The binder, a 65-residue minibinder, covered a surface built largely from β-strands on the gamma subunit of a bacterial methylmalonyl-CoA decarboxylase. Hydrophobic side chains from both ends of the target's sequence lay there among charged ones. All structures were computed, and every effect on binding came from calculation rather than experiment.

Target sequence: MGKVFQYVVRVNGKEYNVEIESENEEIFLKSVTRAATSETQTRREESTQKVEPAPTAAGTSAPTTSSVPQKPATPSKTGGTVVEAPLPGKILRINVSAGSQVKRGDLLLILEAMKMENEILAPVDGVVDSVLVSPNQTVNTHDPLVVLK

Starting binder: SMRWYLVTQDGNTTRVSKKSVMERLRRAPSIVTVQVDDDIIIVPALVKEDGELRPYVFALVDEDD

Backbone model:
Amino acid sequence: MGKVFQYVVRVNGKEYNVEIESENEEIFLKSVTRAATSETQTRREESTQKVEPAPTAAGTSAPTTSSVPQKPATPSKTGGTVVEAPLPGKILRINVSAGSQVKRGDLLLILEAMKMENEILAPVDGVVDSVLVSPNQTVNTHDPLVVLK
Amino acid sequence: SMRWYLVTQDGNTTRVSKKSVMERLRRAPSIVTVQVDDDIIIVPALVKEDGELRPYVFALVDEDD
């Protein structure tokens, strides 16, 4: 049973109609339409065609290198607190490691998001159980970053 | 420089601090980001406040001062 909300965002002299849906503690973007310039701006298609990407996929069936690291076995989930990314971005620096003791408000890592540095702080006191990301790693919203216990 | 705005259901847009936005987003079980322009990112989020989930829409705008 989702609820739909509509917002009008006016910034920088531009206006956007944003429609979102909330269901089961999740929010989804249903649409975003710019009100003032919807004329032919239909999606510029990707005409970046790639010029000659001829990456020799030469069919060397070497795809057997799939020593697929089955890493995604399970990000270990203990009864602690998982610190998740609040925004998509790239990890610039990690200030803690497993075993580090932190207090609420201590800097855990710096995430570059939306062209700015975002400091990710500990939400509670605790000891770092594990760090699930590495510097320069790209993350999405809700991706686990650090587990505190 | 980047500035955060909170969009209300009445259509008003109010400037808010980055710290205030991040504090709310840390309490949000669900956040969406969408870049609608090179300088504008819209961030709808469902934030948990006082045991209730409230929808918020933030906008991050890069403005040159």
């Amino acid at each position: 049973m989702g609820k739909v909300f509509q917002y009008v965002v006016r910034v920088n002299g531009k206006e956007y109609n944003v429609e979102i849906e909330s269901e089961n503690e999740e929010i989804f973007l249903k649409s975003v339409t710019r009100a003032a310039t919807s004329e032919t701006q239909t999606r510029r298609e990707e005409s970046t065609q790639k010029v000659e990407p001829a990456p020799t996929a030469a069919g060397t069936s070497a795809p057997t290198t799939s020593s697929v690291p089955q890493k995604p076995a399970t990000p270990s989930k203990t009864g602690g607190t998982v610190v998740e990314a609040p925004l998509p971005g790239k990890i610039l620096r990690i200030n803690v490691s497993a075993g580090s003791q932190v207090k609420r408000g201590d800097l855990l890592l710096i995430l570059e998001a939306m062209k700015m540095e975002n400091e990710i702080l500990a939400p509670v006191d605790g000891v770092v159980d594990s760090v699930l990301v590495s510097p320069n790693q790209t993350v999405n919203t809700h991706d686990p970053l650090v587990v505190l216990k | 420089s980047m500035r955060w705005y909170l969009v209300t259901q009445d259509g008003n847009t109010t400037r808010v601090s980055k710290k205030s936005v991040m504090e709310r987003l840390r309490r949000a079980p669900s956040i969406v980001t969408v870049q609608v322009d090179d300088d504008i990112i819209i961030v709808p989020a469902l934030v948990k406040e006082d045991g209730e989930l409230r929808p918020y829409v933030f906008a991050l705008v890069d403005e040159d001062d």

The binder began with five strands and a helix. Its strands met the target's Tyr7, Val11, Tyr16 and Ile27, and also reached Leu87, Met114 and Met116. Each round was compared with the working design, the best obtained up to that point.

## Round 1: S17R and R24K

Neither the binder's loop residue Ser17 nor its helix residue Arg24 had a steady target contact. The variant's predicted binding was judged better, and both changes were kept.

The pose shifted. Arg17 paired backbones with the target's Glu117, formed a salt bridge to it and touched Glu119, which probably outweighed the like charge of the target's nearby Arg93. Lys24 hydrogen-bonded to the target's Met114 backbone and lay against Met116. Either change could have contributed.

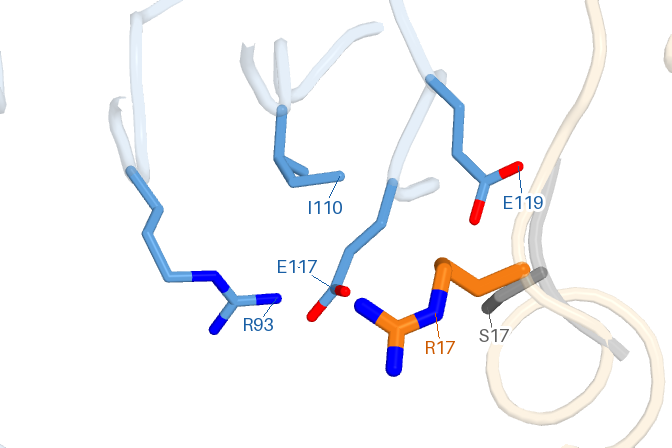
S17R near the target's Arg93, Glu117 and Glu119, with the old binder laid onto the new pose, the old side chain gray, the new one orange and target residues blue. Only one of the repeated predictions is pictured each time, with dashes for its possible hydrogen bonds; a bond that most other predictions lack is treated as absent in the text.

## Round 2: L6F and K19R

Leu6, in the binder's first strand, touched the target's Met116, while Lys19 in the helix had no lasting partner. The changes seemed to help predicted binding and were carried forward.

Phe6 reached the target's Leu87 and Met114 as well as Met116, and Arg19 remained unengaged. A broad ring plausibly covered this hydrophobic patch better, although L6F was not tested alone.

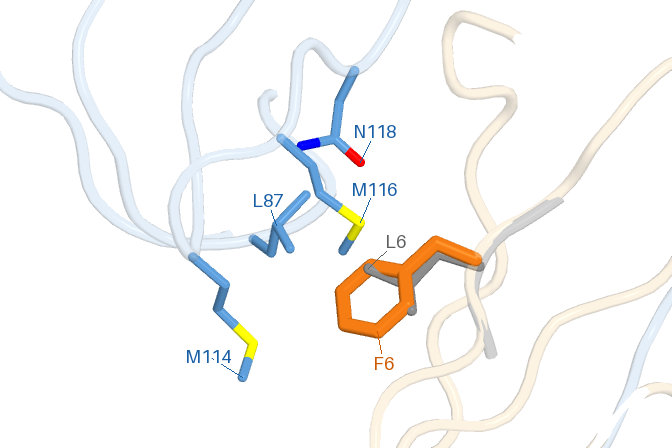
L6F beside the target's Leu87, Met114 and Met116.

## Round 3: S30D and P55L

In the binder's strands, Ser30 met the target's Glu26 and Ile27, and Pro55 met Phe5. Computed affinity was on par with the working design, which stayed unchanged.

Asp30 preserved serine's contacts, and Leu55 added the target's Tyr7, Ile20 and Ile27. Losses at the binder's Val7 and Leu46 may have offset those gains.

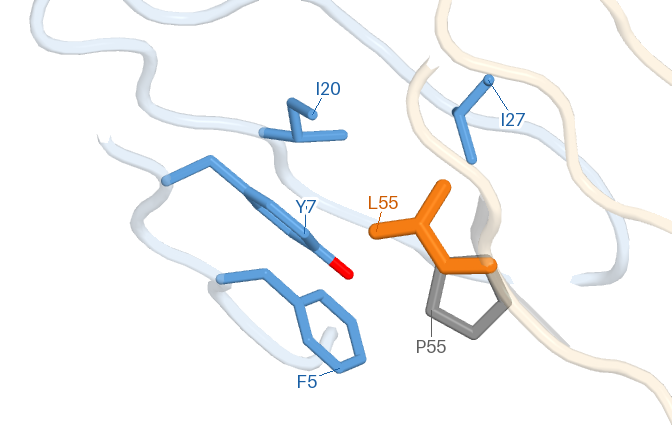
P55L among the target's Phe5, Tyr7, Ile20 and Ile27.

## Round 4: S20T and V36P

The binder's helical Ser20 touched the target's Met116 and hydrogen-bonded to the Glu117 backbone, while Val36, in the third strand, rested on Tyr16 and Val32. The pair was predicted to destabilize the complex greatly and was dropped.

The pose moved, Thr20 disengaged, and the binder's Phe6 left both target methionines. Pro36 kept valine's partners but, lacking a backbone NH, may have disturbed its strand.

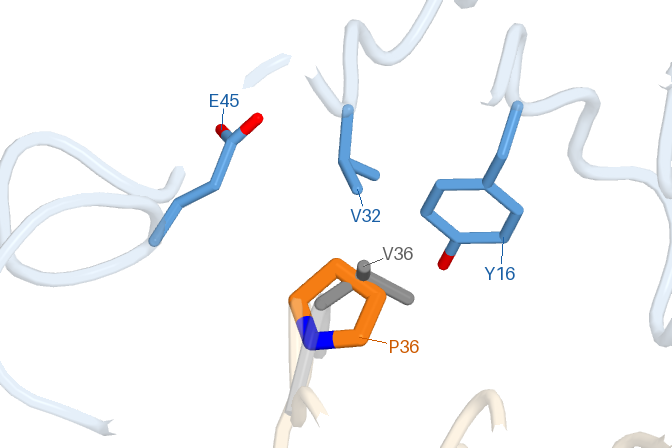
V36P near the target's Tyr16 and Val32, with the old binder laid onto the new pose.

## Round 5: G11P, K24R, L46Y and Y56F

The binder's Gly11 made a backbone hydrogen bond to the target's Arg10, and Leu46 touched Ser22, Glu25, Glu26 and Ile27. Its Lys24 and Tyr56 both met the target's Met114 and Met116. The variant was expected to bind far less tightly and was discarded.

No reliable pose emerged. Proline might have disrupted the second strand's backbone bonding, but the cause remained unresolved.

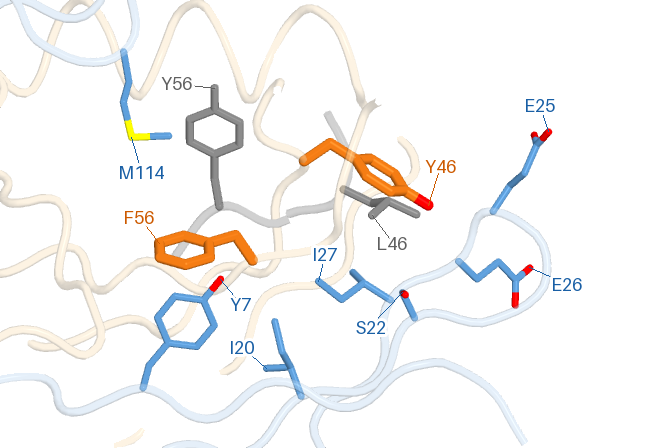
L46Y and Y56F laid onto the earlier pose, near the target's Tyr7, Glu25, Ile27 and Met114.

## Round 6: T14V and R17D

The binder's Thr14, in the second strand, touched the target's Pro86 and hydrogen-bonded to Asn118, while Arg17 engaged Glu117 and Glu119. Predicted binding was judged worse, so the working design stood.

Neither new residue held a steady contact. Aspartate removed a salt bridge and was probably repelled by the target's glutamates.

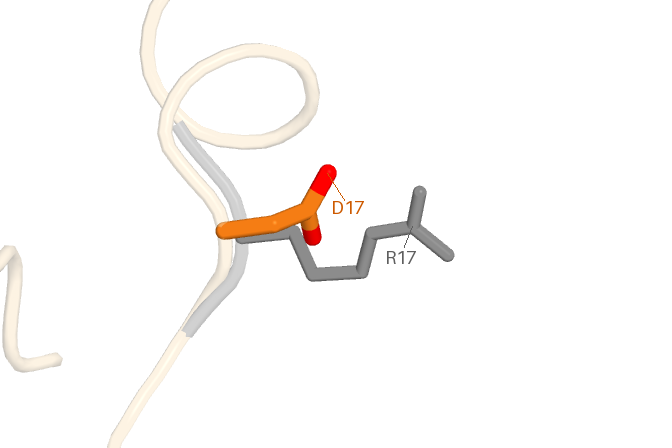
R17D, with the old binder laid onto the new pose and no target residue near enough to draw.

## Round 7: T8G, K24M, L46F and P55V

The binder's Thr8 only grazed the target's Tyr7 and Leu87. Its Lys24 bonded to the target's Met114 backbone, Leu46 lay by Ser22 and Glu25 to Ile27, and Pro55 met Phe5. The changes seemed to hurt predicted binding badly and were rejected.

Met24 lost lysine's hydrogen bond, Phe46 kept leucine's partners, and Val55 added the target's Tyr7. The binder's Tyr5, Val7 and Gln9 all lost contacts, perhaps because Gly8 loosened the first strand.

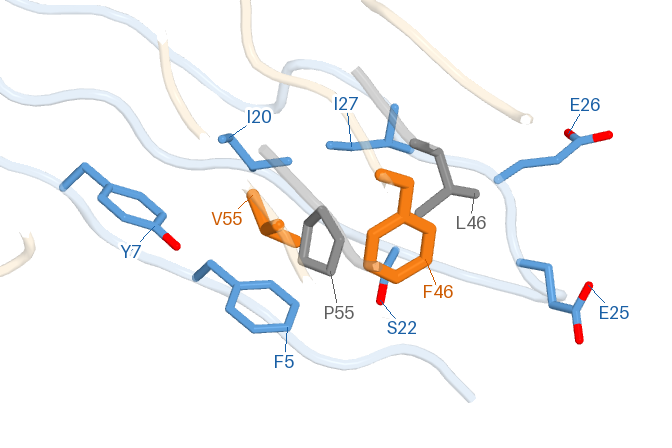
L46F and P55V near the target's Phe5, Tyr7, Glu25 and Ile27.

## Round 8: N12Y, T14V, K18R and P29V

In the binder's second strand, Asn12 hydrogen-bonded to the target's Pro86 backbone, and Thr14 met Pro86 and Asn118. Its Lys18 had no steady partner, and Pro29 brushed the target's Glu25. In silico, affinity improved, and the variant became the working design.

Tyr12 lay against the target's Pro86 and Thr141 and hydrogen-bonded to His142, a plausible benefit of a ring with a polar tip. Val14 touched the target's Pro86 and Asn118, Val29 settled against Glu25, and Arg18 stayed free. No change was isolated, but T14V's presence here pointed to R17D as the likelier problem in round 6.

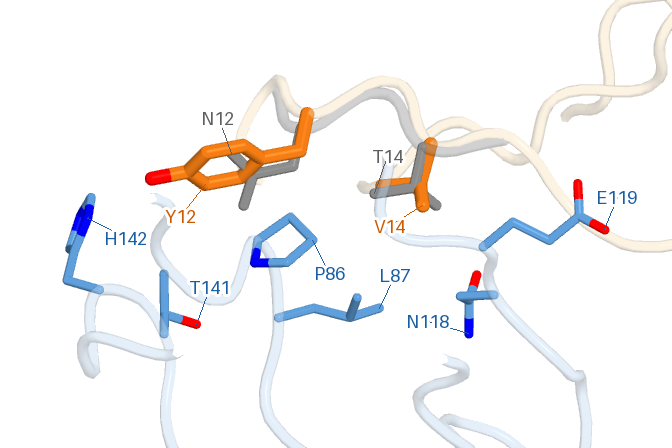
T14V and N12Y beside the target's Pro86, Asn118, Thr141 and His142.

## Round 9: Y5A, V14Q, L53K and R54I

The binder's Tyr5 touched the target's Val11, and Val14 met Pro86 and Asn118. In its fifth strand, Leu53 touched the target's Glu25 and Arg54 touched Met114. The modelled complex was severely destabilized, and nothing was kept.

The variant could not be placed with confidence. Removing Tyr5's ring might have weakened the fold or interface, but no contacts were available to show this.

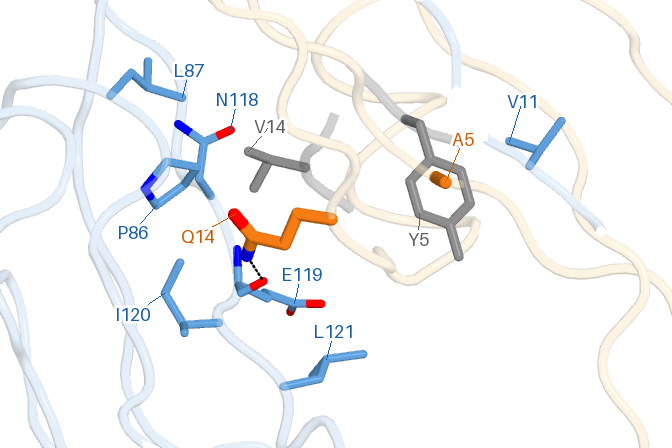
V14Q and Y5A near the target's Val11, Pro86 and Asn118.

## Round 10: G11D and V36F

The binder's Gly11 bonded through its backbone to the target's Arg10, and Val36 rested on Tyr16 and Val32. The variant was predicted to bind less tightly and was set aside.

Asp11 kept the backbone bond and added one to the target's Val8. Phe36 retained valine's partners, but the adjacent Asp37 lost its salt bridge to the target's Lys14, possibly displaced by the ring.

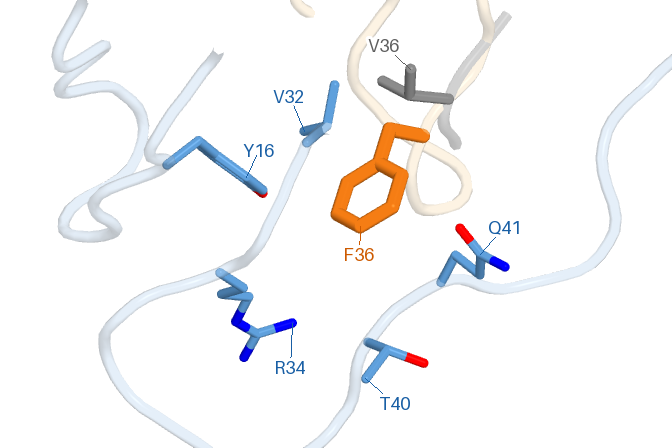
V36F beside the target's Tyr16, Val32 and Arg34.

## Round 11: R15F, K24R, D39K and R54K

The binder's Arg15, in the second strand, paired backbones with the target's Glu119, formed a salt bridge to it and touched Leu121. Its loop residue Asp39 bonded to the target's Asn12 and Lys14, while Lys24 and Arg54 met Met114. Computed binding was judged far worse, and the changes were dropped.

Phe15 retained only the target's Leu121, Lys39 merely grazed Asn12, and Lys54 disengaged. Arg24 still bonded to the target's backbone. The lost salt bridges offered a likely explanation.

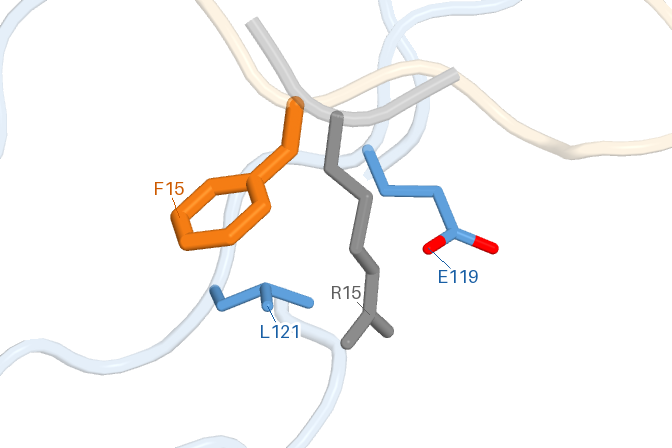
R15F beside the target's Glu119 and Leu121.

## Round 12: V16L and R54L

The binder's loop residue Val16 touched the target's Met116, and Arg54 touched Met114. The changes seemed to hurt modelled binding sharply and were not retained.

Leu16 met the target's Asn118 instead, Leu54 had no steady partner, and the binder's Phe6 lost the target's Leu87. Poorer coverage of the hydrophobic patch was probably responsible.

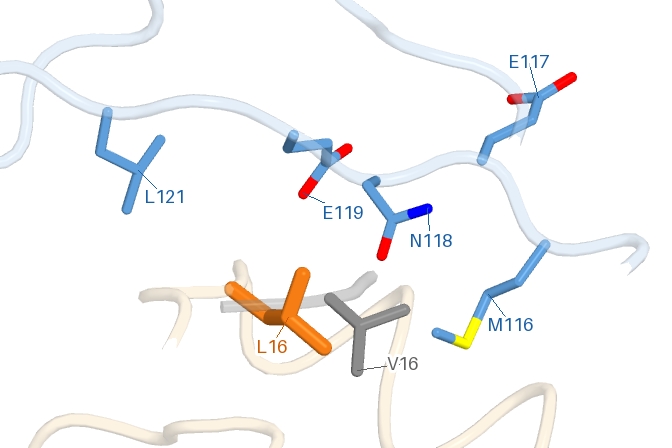
V16L near the target's Met116 and Asn118.

## Round 13: R54S and E63V

In the binder's fifth strand, Arg54 lay against the target's Met114 and Glu63 skimmed Asn12. In silico, affinity declined steeply, leaving the working design in place.

Val63 remained peripheral, and Ser54 lost the methionine, presumably lacking arginine's reach. The binder's Tyr5, Val7 and Thr13 also lost contacts, which neither change readily explained.

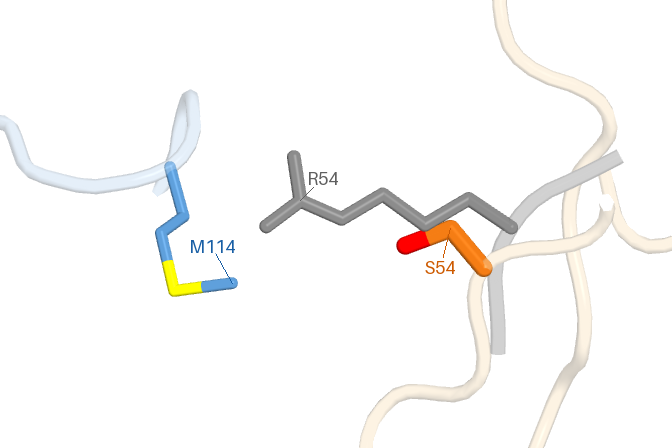
R54S near the target's Met114.

## Round 14: V57N and F58R

Farther along that strand, the binder's Val57 touched the target's Tyr7 and Phe58 touched Met116. The pair was predicted to destabilize the complex strongly and was rejected.

No dependable pose was found. Polar and charged side chains probably suited these hydrophobic partners poorly, though damage to the fold was also possible.

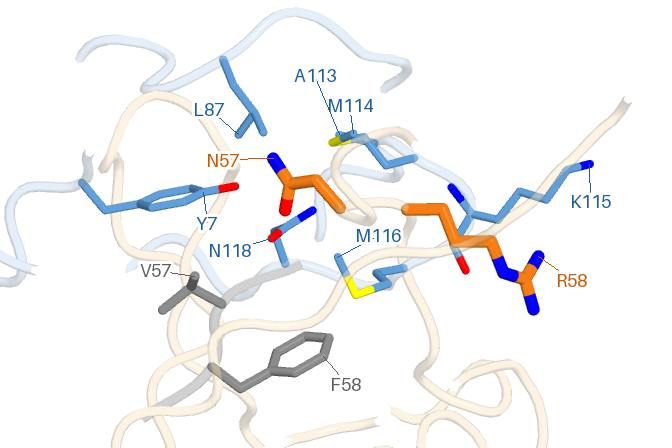
V57N and F58R laid onto the earlier pose, near the target's Tyr7, Met114 and Met116.

## Round 15: T13Y and V32W

In the binder's strands, Thr13 touched the target's Arg10 and bonded to its backbone, while Val32 met Ile27. The variant was expected to bind much less tightly and was discarded.

Tyr13 added the target's Val11, and Trp32 added Phe28 and Leu29. However, the binder's Tyr5 and Val29 lost contacts and Tyr12 lost its bond to the target's His142, suggesting that added bulk displaced existing interactions.

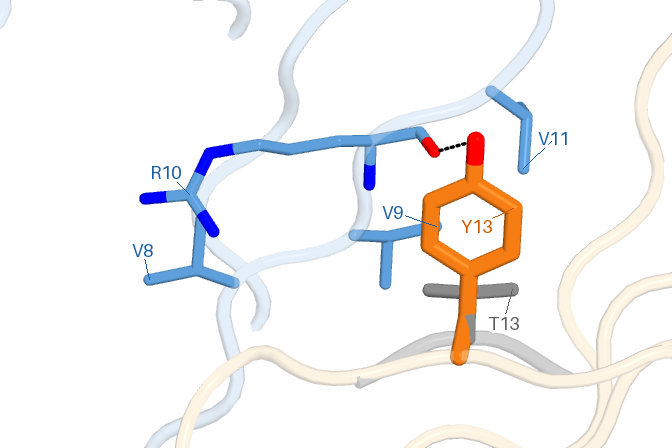
T13Y beside the target's Arg10 and Val11.

## Round 16: I40L and P44D

In the binder's fourth strand, Ile40 touched the target's Val11, Lys14 and Tyr16, and Pro44 touched Ile20 and Ile27. Predicted binding was judged far worse, so neither change was kept.

Leu40 lost the target's Lys14, as did the salt bridge from the binder's Asp39. Asp44 retained only the target's Ile20, probably a costly neighbour for a charge.

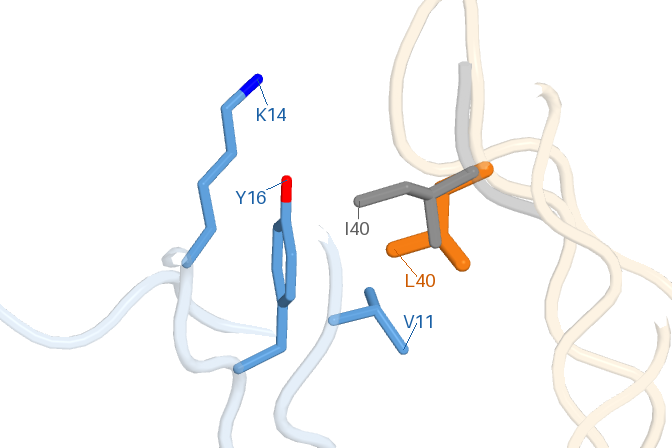
I40L beside the target's Val11, Lys14 and Tyr16.

## Round 17: Q9E and R15V

The binder's loop residue Gln9 touched the target's Tyr7, and Arg15 engaged Glu119 and Leu121. The changes seemed to hurt computed binding greatly and were dropped.

Glu9 kept glutamine's partner. Val15 preserved the backbone pairing but lost the salt bridge and the target's Leu121, suggesting that side-chain charge and length mattered.

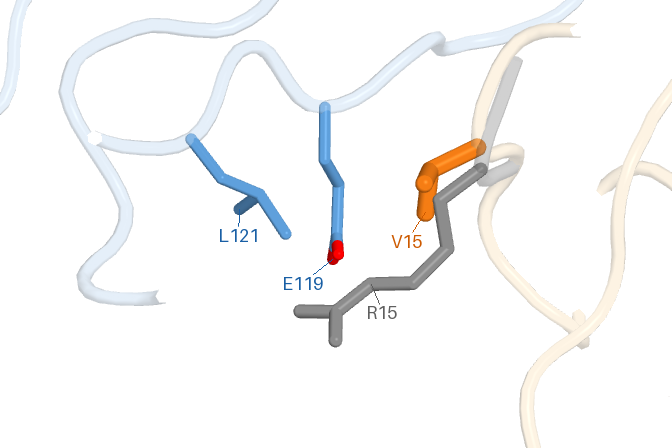
R15V near the target's Glu119 and Leu121.

## Round 18: R15H and V36F

The binder's Arg15 held its salt bridge to the target's Glu119, and Val36 lay on Tyr16 and Val32. In silico, affinity fell far below that of the working design, which was retained.

His15 kept arginine's partners, but a hydrogen bond replaced the salt bridge. Phe36 kept valine's partners while, as in round 10, the binder's Asp37 lost the target's Lys14. Both lost charge pairs probably contributed.

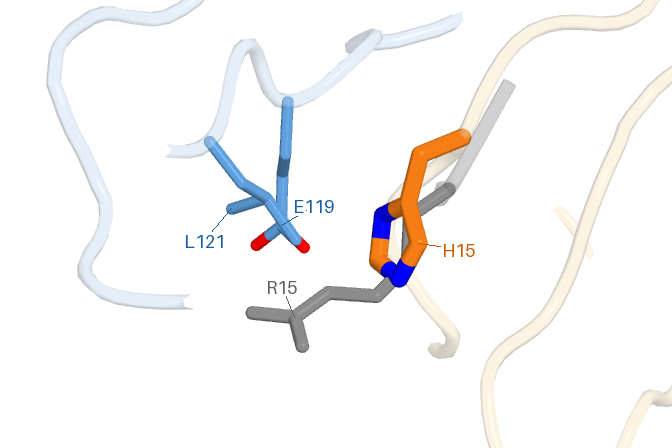
R15H beside the target's Glu119 and Leu121.

## What the target wanted

The best design came from round 8 and carried L6F, N12Y, T14V, S17R, K18R, K19R, R24K and P29V. Its modelled interface was confident, and its predicted binding was far better than at the start.

Final binder: SMRWYFVTQDGYTVRVRRRSVMEKLRRAVSIVTVQVDDDIIIVPALVKEDGELRPYVFALVDEDD

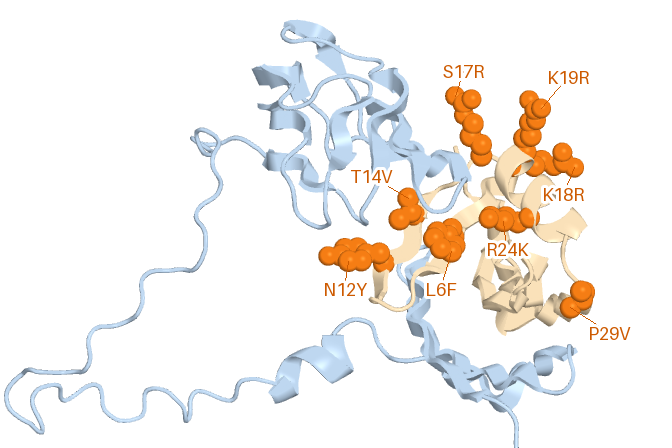
The final complex, with the target pale blue, the binder pale orange and side chains that differ from the start as orange spheres.

Because changes came in groups, preferences at single positions remained inferences. The predictions favored covering the target's Leu87, Met114 and Met116 with the binder's Phe6, Val16 and Phe58, supported by Ser20, Lys24 and Arg54. They also favored Tyr12 and Val14 over the target's Pro86, and modest nonpolar side chains at binder positions 32, 36, 40, 44 and 57, facing the target's Tyr7, Val11, Tyr16, Ile20 and Ile27.

Complementary charges completed the pattern: arginines at binder positions 15 and 17 for the target's Glu119 and Glu117, and aspartates at 37 and 39 for its Lys14. The predictions disfavored variants that broke these salt bridges, replaced Arg54, put charge against hydrophobic partners, introduced proline into a strand, or added bulky rings at binder positions 13, 32 and 36.